A phenylalanine on a loop marks one part of the binding site on this bacterial GRAM domain-containing protein. The site also takes in strands bearing a second phenylalanine, a pair of leucines and several polar side chains.

Target sequence: MKTPFQIDERLIKQGGANLQRGIETVGGQLYLTNQRLVFESHRLNVQTGAVIIPISKIVSVKACWTKFLNIIPLLPNSISVSTSDNQIYALVVFNRNEWLSAITAQRG

The starting design is a helical minibinder of 66 residues: DKEDEKYMALLFEAAALIVQGRKSDKKDLEKLSEKLKELAKKANDRFKDYFDQFAFLIEVLIEERQ

In silico complex, binder last:
């Protein structure tokens, strides 16, 4: 993980992922730590910015459908992360039930 | 733009195969994934992201079928 670790932060899980925001999508790597869910885009390396979601700001994590153009359901292989600031992040991941379980375990 | 329209048509054709999911032949899905990755090298940034996304979706679909 290229994003600097915080004090007492430990890596729990990582894997390839695709992040959707509206109709835009980008490939990258998803990291779960004991403190944060971090997405680092492959595009233009880390200088395009990381999406950093403190676990304390996660309101819900759910299974959802991957959609094209935010309208056309393709496959049921995404997770939806909702935050306390009303942001919604849709992430295509391998073995999404493992991700759902891991994130829920860190939320306490 | 005519190139954008051609790329969008290809994405809808790929979407149709992806939506068939577990019914599609694995080798056809693998060929489609390879084609999408090659198209991503040629496309403008917006369509590059879509082609990469669809290739990734196919990889996830293939892994889930095993």
């Amino acid at each position: 993980m290229k994003t600097p670790f915080q004090i007492d932060e430990r890596l729990i899980k990582q894997g390839g992922a695709n992040l959707q925001r509206g109709i835009e999508t980008v490939g990258g790597q998803l990291y779960l730590t004991n403190q944060r869910l971090v997405f680092e885009s492959h595009r233009l390396n880390v200088q395009t910015g990381a999406v950093i979601i403190p676990i304390s700001k996660i309101v819900s994590v759910k299974a959802c459908w991957t959609k094209f153009l935010n309208i056309i359901p393709l496959l049921p292989n995404s997770i939806s992360v909702s935050t306390s600031d009303n942001q919604i992040y849709a992430l295509v991941v391998f073995n999404r039930n493992e991700w759902l379980s891991a994130i829920t375990a860190q939320r306490g | 733009d005519k190139e954008d329209e051609k790329y969008m048509a290809l994405l809808f054709e790929a979407a149709a195969l992806i939506v068939q999911g577990r019914k599609s032949d694995k080798k056809d899905l693998e060929k489609l994934s390879e084609k999408l990755k090659e198209l991503a090298k040629k496309a403008n940034d917006r369509f590059k992201d879509y082609f990469d996304q669809f290739a990734f979706l196919i990889e996830v679909l293939i892994e889930e079928r095993q």

Every structure and every effect on binding described here comes from computed models of the complex, not from measurement. Each candidate is made from the best design so far, called the template, and compared with it.

## Candidate 1

Q: What do D49G and L61F, both in the binder's third helix, do to binding?

A: Computed binding stays about level. Gly49 gives up the aspartate's salt bridge to target Arg43 and its contact with target Thr25, while Phe61 rests on target Leu75 as the leucine does. The salt bridge may be dispensable, or new contacts elsewhere may offset its loss. Neither change is kept.

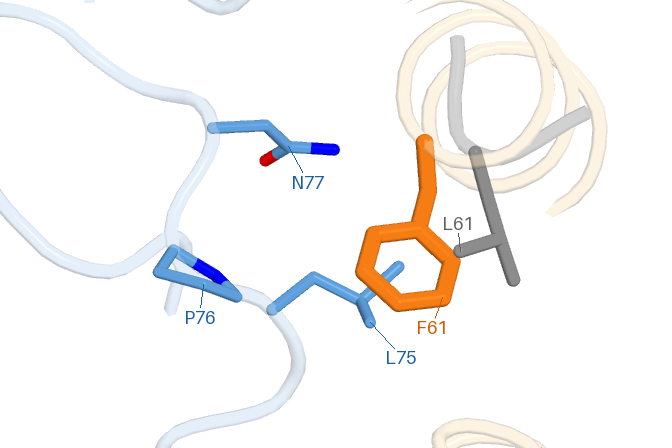
L61F near target Leu75, Pro76 and Asn77, with the old side chain gray, the new one orange and target residues blue. The close-ups each come from a single predicted structure, whose polar contacts are dashed; only those that persist from model to model count as bonds in the text.

## Candidate 2

Q: How does the binder fare with Q53L and L57N?

A: It draws roughly even in the prediction, so the template stays. Leu53 keeps the glutamine's contacts with target Asn18 and Thr25 and adds target Gln20. Asn57 still touches target Thr66 but trades target Val92 for a hydrogen bond to target Asn77. Both changes could be neutral, or they could cancel.

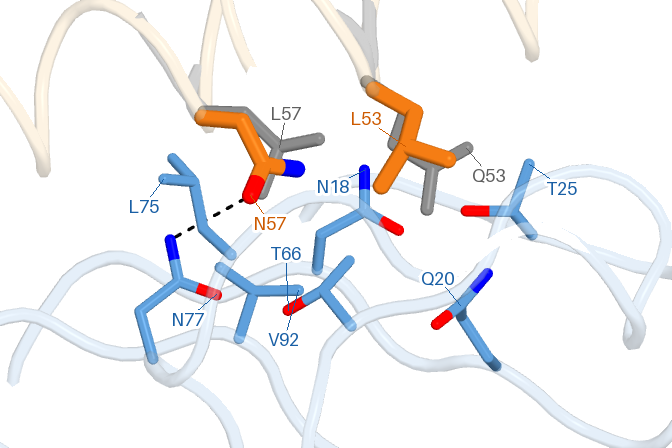
Q53L and L57N among target Asn18, Thr25, Thr66, Asn77 and Val92.

## Candidate 3

Q: What if Q53L comes with E63R instead?

A: The modelled interaction gets much stronger, and this becomes the template. Leu53 now reaches target Val92 as well as Asn18 and Thr25, while Arg63 lies against target Phe94 as the glutamate does. Hydrophobic contact between leucine and valine is a plausible reason, but the arginine may share the credit.

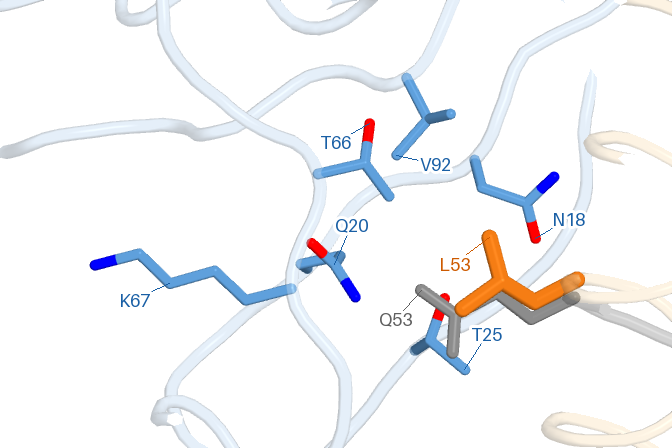
Q53L beside target Asn18, Thr25 and Val92.

## Candidate 4

Q: What follows from V19I in the first helix and L57N in the third?

A: Computed binding goes down sharply, and both are dropped. Ile19 meets target Leu74 just as valine does. Asn57 exchanges the leucine's contacts with target Thr66, Leu74 and Leu75 for a hydrogen bond to target Asn77. That lost packing looks the likelier cause, though a pair cannot prove it.

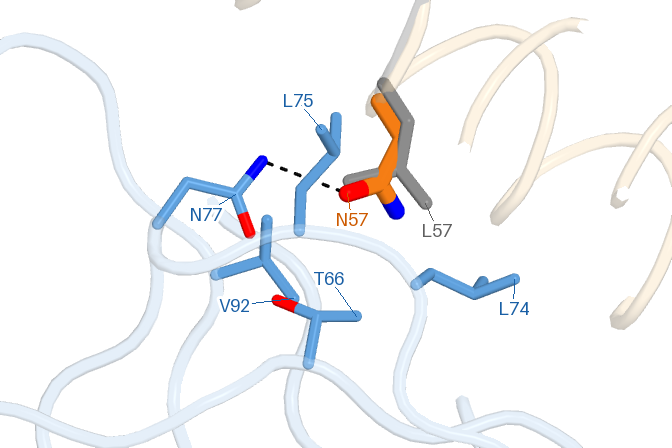
L57N with target Thr66, Leu74, Leu75 and Asn77.

## Candidate 5

Q: How do E59D and E64Q, near the binder's C-terminus, affect the complex?

A: They are predicted to diminish binding and are not kept. Binder Glu59 lies against target Phe94, which the shorter aspartate only grazes. Position 64 has no lasting target contact either way. Reduced reach may explain the result, although the charge removed at 64 could also matter.

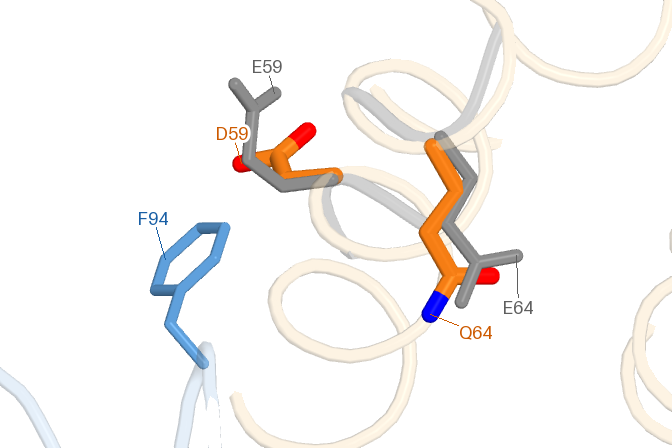
E59D and E64Q with target Phe94.

## Candidate 6

Q: What happens when F54L and F56L replace two binder rings with leucines?

A: The candidate comes out far behind in the prediction, leaving the template in place. Binder Phe56 spreads over target Gly16, Ala17, Val92, Val93 and Phe94, of which leucine retains only Ala17 and Phe94. Leu54 loses target Phe68 and hardly reaches target Leu74. A flat ring probably suits the surface left open by glycine and alanine, but either change could contribute.

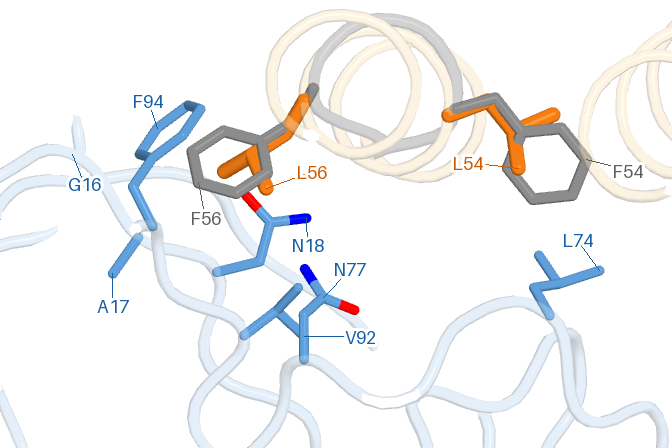
F54L and F56L with target Gly16, Ala17, Leu74, Val92 and Phe94.

## Candidate 7

Q: What does L57N do alone?

A: It makes the modelled interaction much weaker and is discarded. Asn57 again bonds to target Asn77 but leaves target Thr66, Leu74 and Leu75, and binder Leu53 loses target Val92. A hydrogen bond seems poor payment for vacating a hydrophobic patch. In hindsight, Q53L may be offsetting this cost in candidate 2.

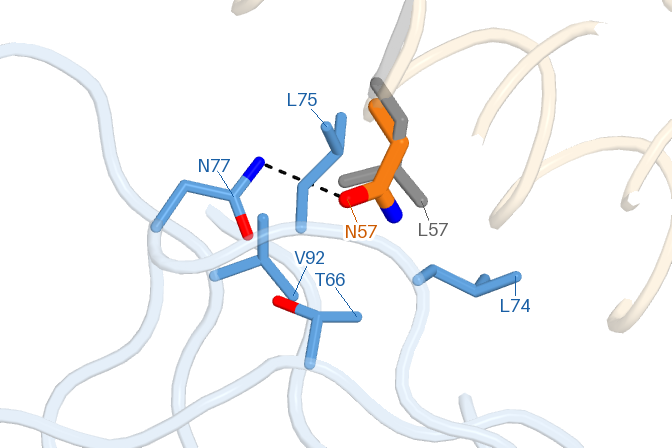
L57N amid target Thr66, Leu74, Leu75, Asn77 and Val92.

## Candidate 8

Q: What comes of swapping neighbours in the first helix with I18V and V19I?

A: Computed binding goes up, and both changes join the template. Val18 only brushes target Leu74 and Leu75, where isoleucine makes fuller contact, and Ile19 stays on target Leu74. Binder Phe12, Ala15 and Arg22 gain contacts with target Leu69, Phe68 and Leu75, respectively. The helix may settle better as a whole, though neither change can be credited separately.

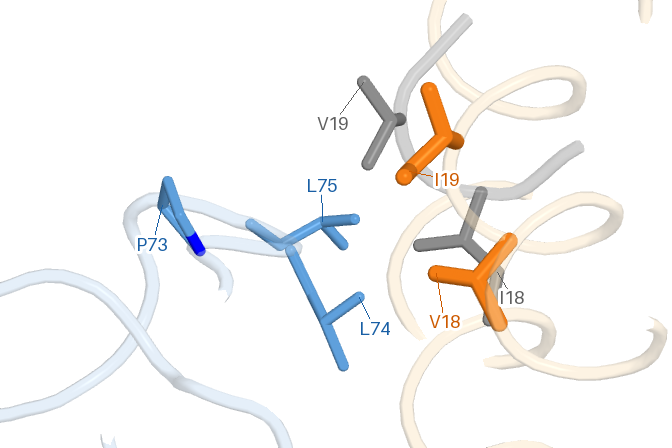
I18V and V19I beside target Pro73, Leu74 and Leu75.

## Candidate 9

Q: How does the binder respond to F54V?

A: It comes out ahead in the prediction, giving a new template. Val54 keeps target Phe68 but lets go of target Leu74, which binder Ala15 and Val18 now contact. The smaller side chain may let the first helix close in. This also suggests that F56L is the costly change in candidate 6.

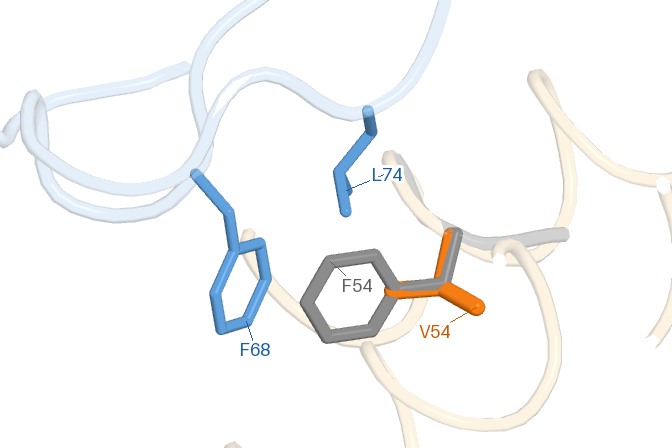
F54V next to target Phe68 and Leu74.

## Candidate 10

Q: What is the effect of L36I in the second helix?

A: The modelled interaction gets weaker, so Leu36 stays. Neither side chain has a consistent target contact, yet binder Ala15 and Val18 lose target Leu74, and binder Val54 loses target Phe68. Isoleucine branches close to the backbone and may disturb how the helices fit together.

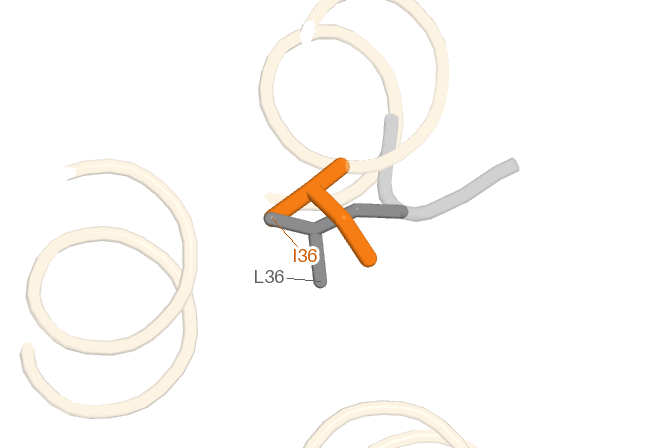
L36I, with no target residue near enough to draw.

## Candidate 11

Q: What does Y7S in the first helix do?

A: Predicted binding is essentially unchanged, and so is the template. Neither tyrosine nor serine holds a target contact here, which may explain the tolerance. Binder Tyr50 and Val54 lose touch with target Phe68 at no evident cost.

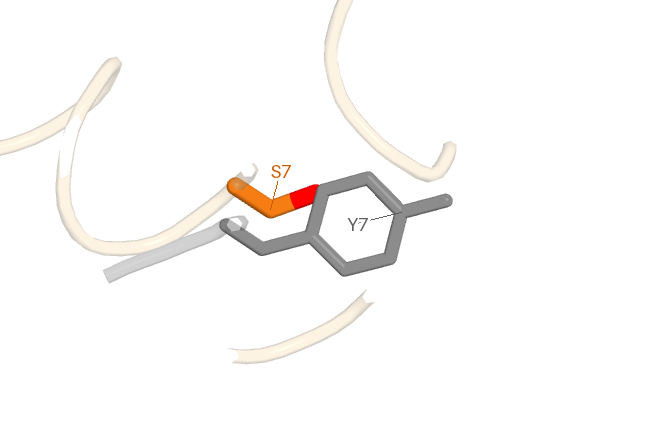
Y7S, with no target residue close enough to appear.

## Candidate 12

Q: Where do V54F and E59D together leave the binder?

A: They put it behind in the prediction, and neither is adopted. Phe54 reclaims target Leu74 while binder Ala15 and Val18 lose it, reversing the shift in candidate 9. Asp59 maintains contact with target Phe94 this time, so the restored ring may be explanation enough.

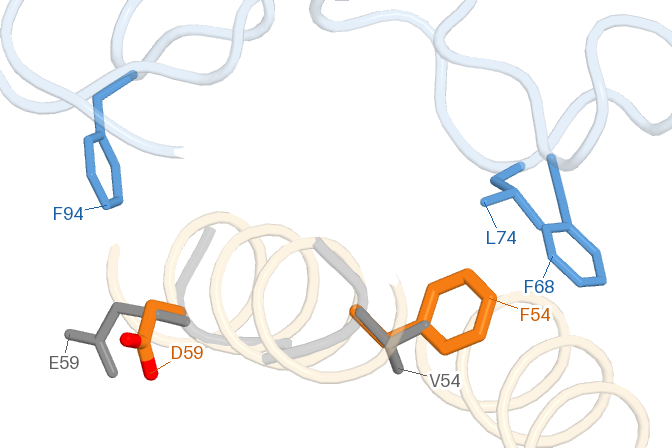
V54F and E59D with target Phe68, Leu74 and Phe94.

## Candidate 13

Q: What happens when L32K puts a charge in the second helix?

A: Computed binding holds about steady, and the template is retained. Position 32 has no stable target contact with either side chain. Binder Arg22 gains a hydrogen bond to the backbone of target Pro73, perhaps balancing the contacts that binder Ala15 and Val18 lose with target Leu74.

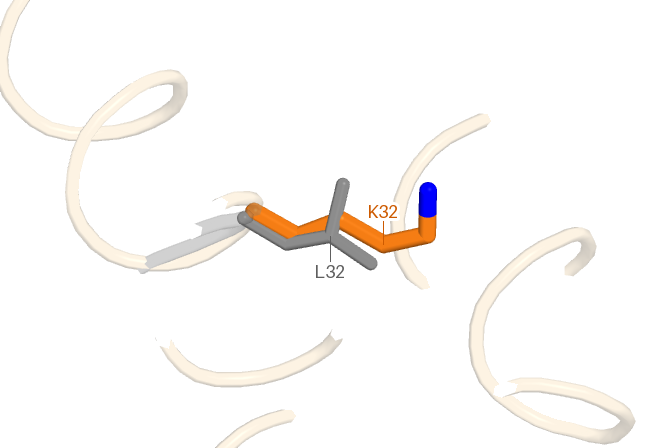
L32K, with no target residue within drawing distance.

## Candidate 14

Q: How does L61W in the third helix turn out?

A: It is predicted to diminish binding greatly and is set aside. Trp61 touches target Leu75 as leucine does, but binder Phe12 loses target Ile72, and binder Ala15 loses target Phe68 and Leu74. Despite some new contacts elsewhere, the bulky indole may shift the first helix on the target. The smaller phenylalanine appears tolerated in candidate 1, on a different template.

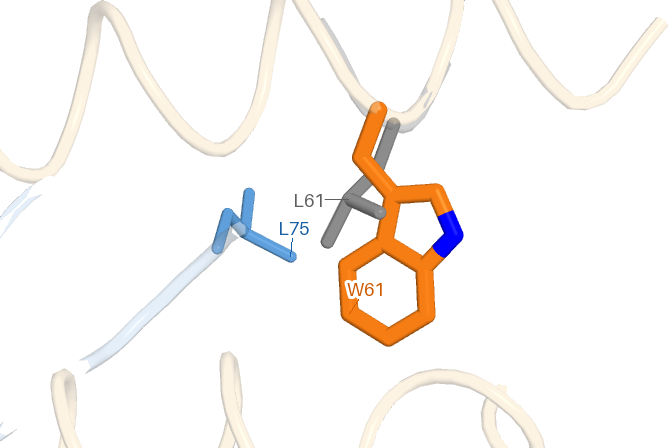
L61W against target Leu75.

## Candidate 15

Q: What results from combining V54F with L57N?

A: Computed binding goes down steeply, and the template stands. Phe54 again takes target Leu74, which binder Ala15 loses. Asn57 bonds to target Asn77 and keeps target Thr66 and Leu75, but not Leu74. Both changes probably contribute, given candidates 7 and 9.

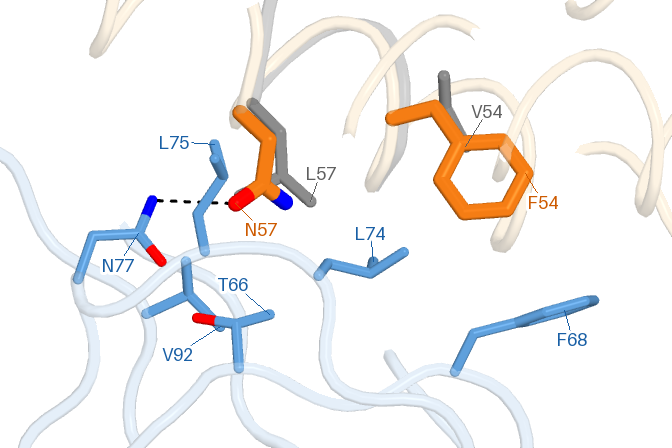
V54F and L57N among target Thr66, Phe68, Leu74, Leu75 and Asn77.

## Candidate 16

Q: What does L53Y do in the third helix?

A: This candidate falls far behind in the prediction and is not kept. Binder Leu53 sits among target Asn18, Thr25 and Val92, whereas the tyrosine version cannot be placed reliably on the target. The ring may be too large, but there are no dependable contacts to confirm that.

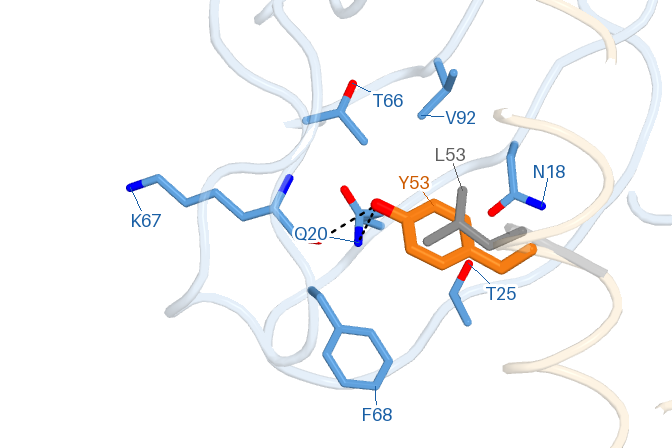
L53Y with target Asn18, Gln20, Thr25, Thr66 and Val92.

## What this target wants

The best design is candidate 9, which carries I18V, V19I, Q53L, F54V and E63R. It comes out far ahead of the start in the prediction, with a confidently modelled interface.

Final sequence: DKEDEKYMALLFEAAALVIQGRKSDKKDLEKLSEKLKELAKKANDRFKDYFDLVAFLIEVLIRERQ

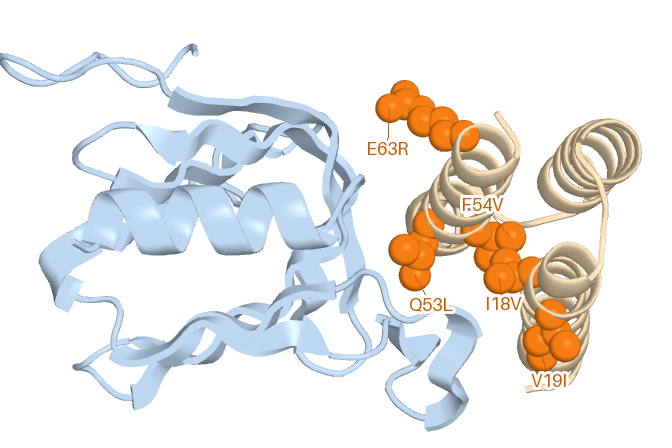
The final complex, with the target pale blue, the binder pale orange and side chains that differ from the start as orange spheres.

The predictions favor a largely hydrophobic face with carefully sized side chains. On the binder's third helix, they favor leucine at 53 against target Asn18, Thr25 and Val92, and leucine at 57 against target Thr66, Leu74 and Leu75. Phenylalanine appears to suit 56, covering target Gly16, Ala17 and Val92 through Phe94. Binder Glu59, Val60 and Arg63 also gather around target Phe94, though their separate contributions are untested.

Around target Phe68, Leu74 and Leu75, the models prefer valine to phenylalanine at binder position 54, along with the pairing of Val18 and Ile19. Both choices seem to help the first helix engage.

The predictions argue against asparagine at 57, even with its hydrogen bond, and against tyrosine at 53 or tryptophan at 61. They also favor keeping binder Leu36, a reminder that a residue away from the interface can influence the fit.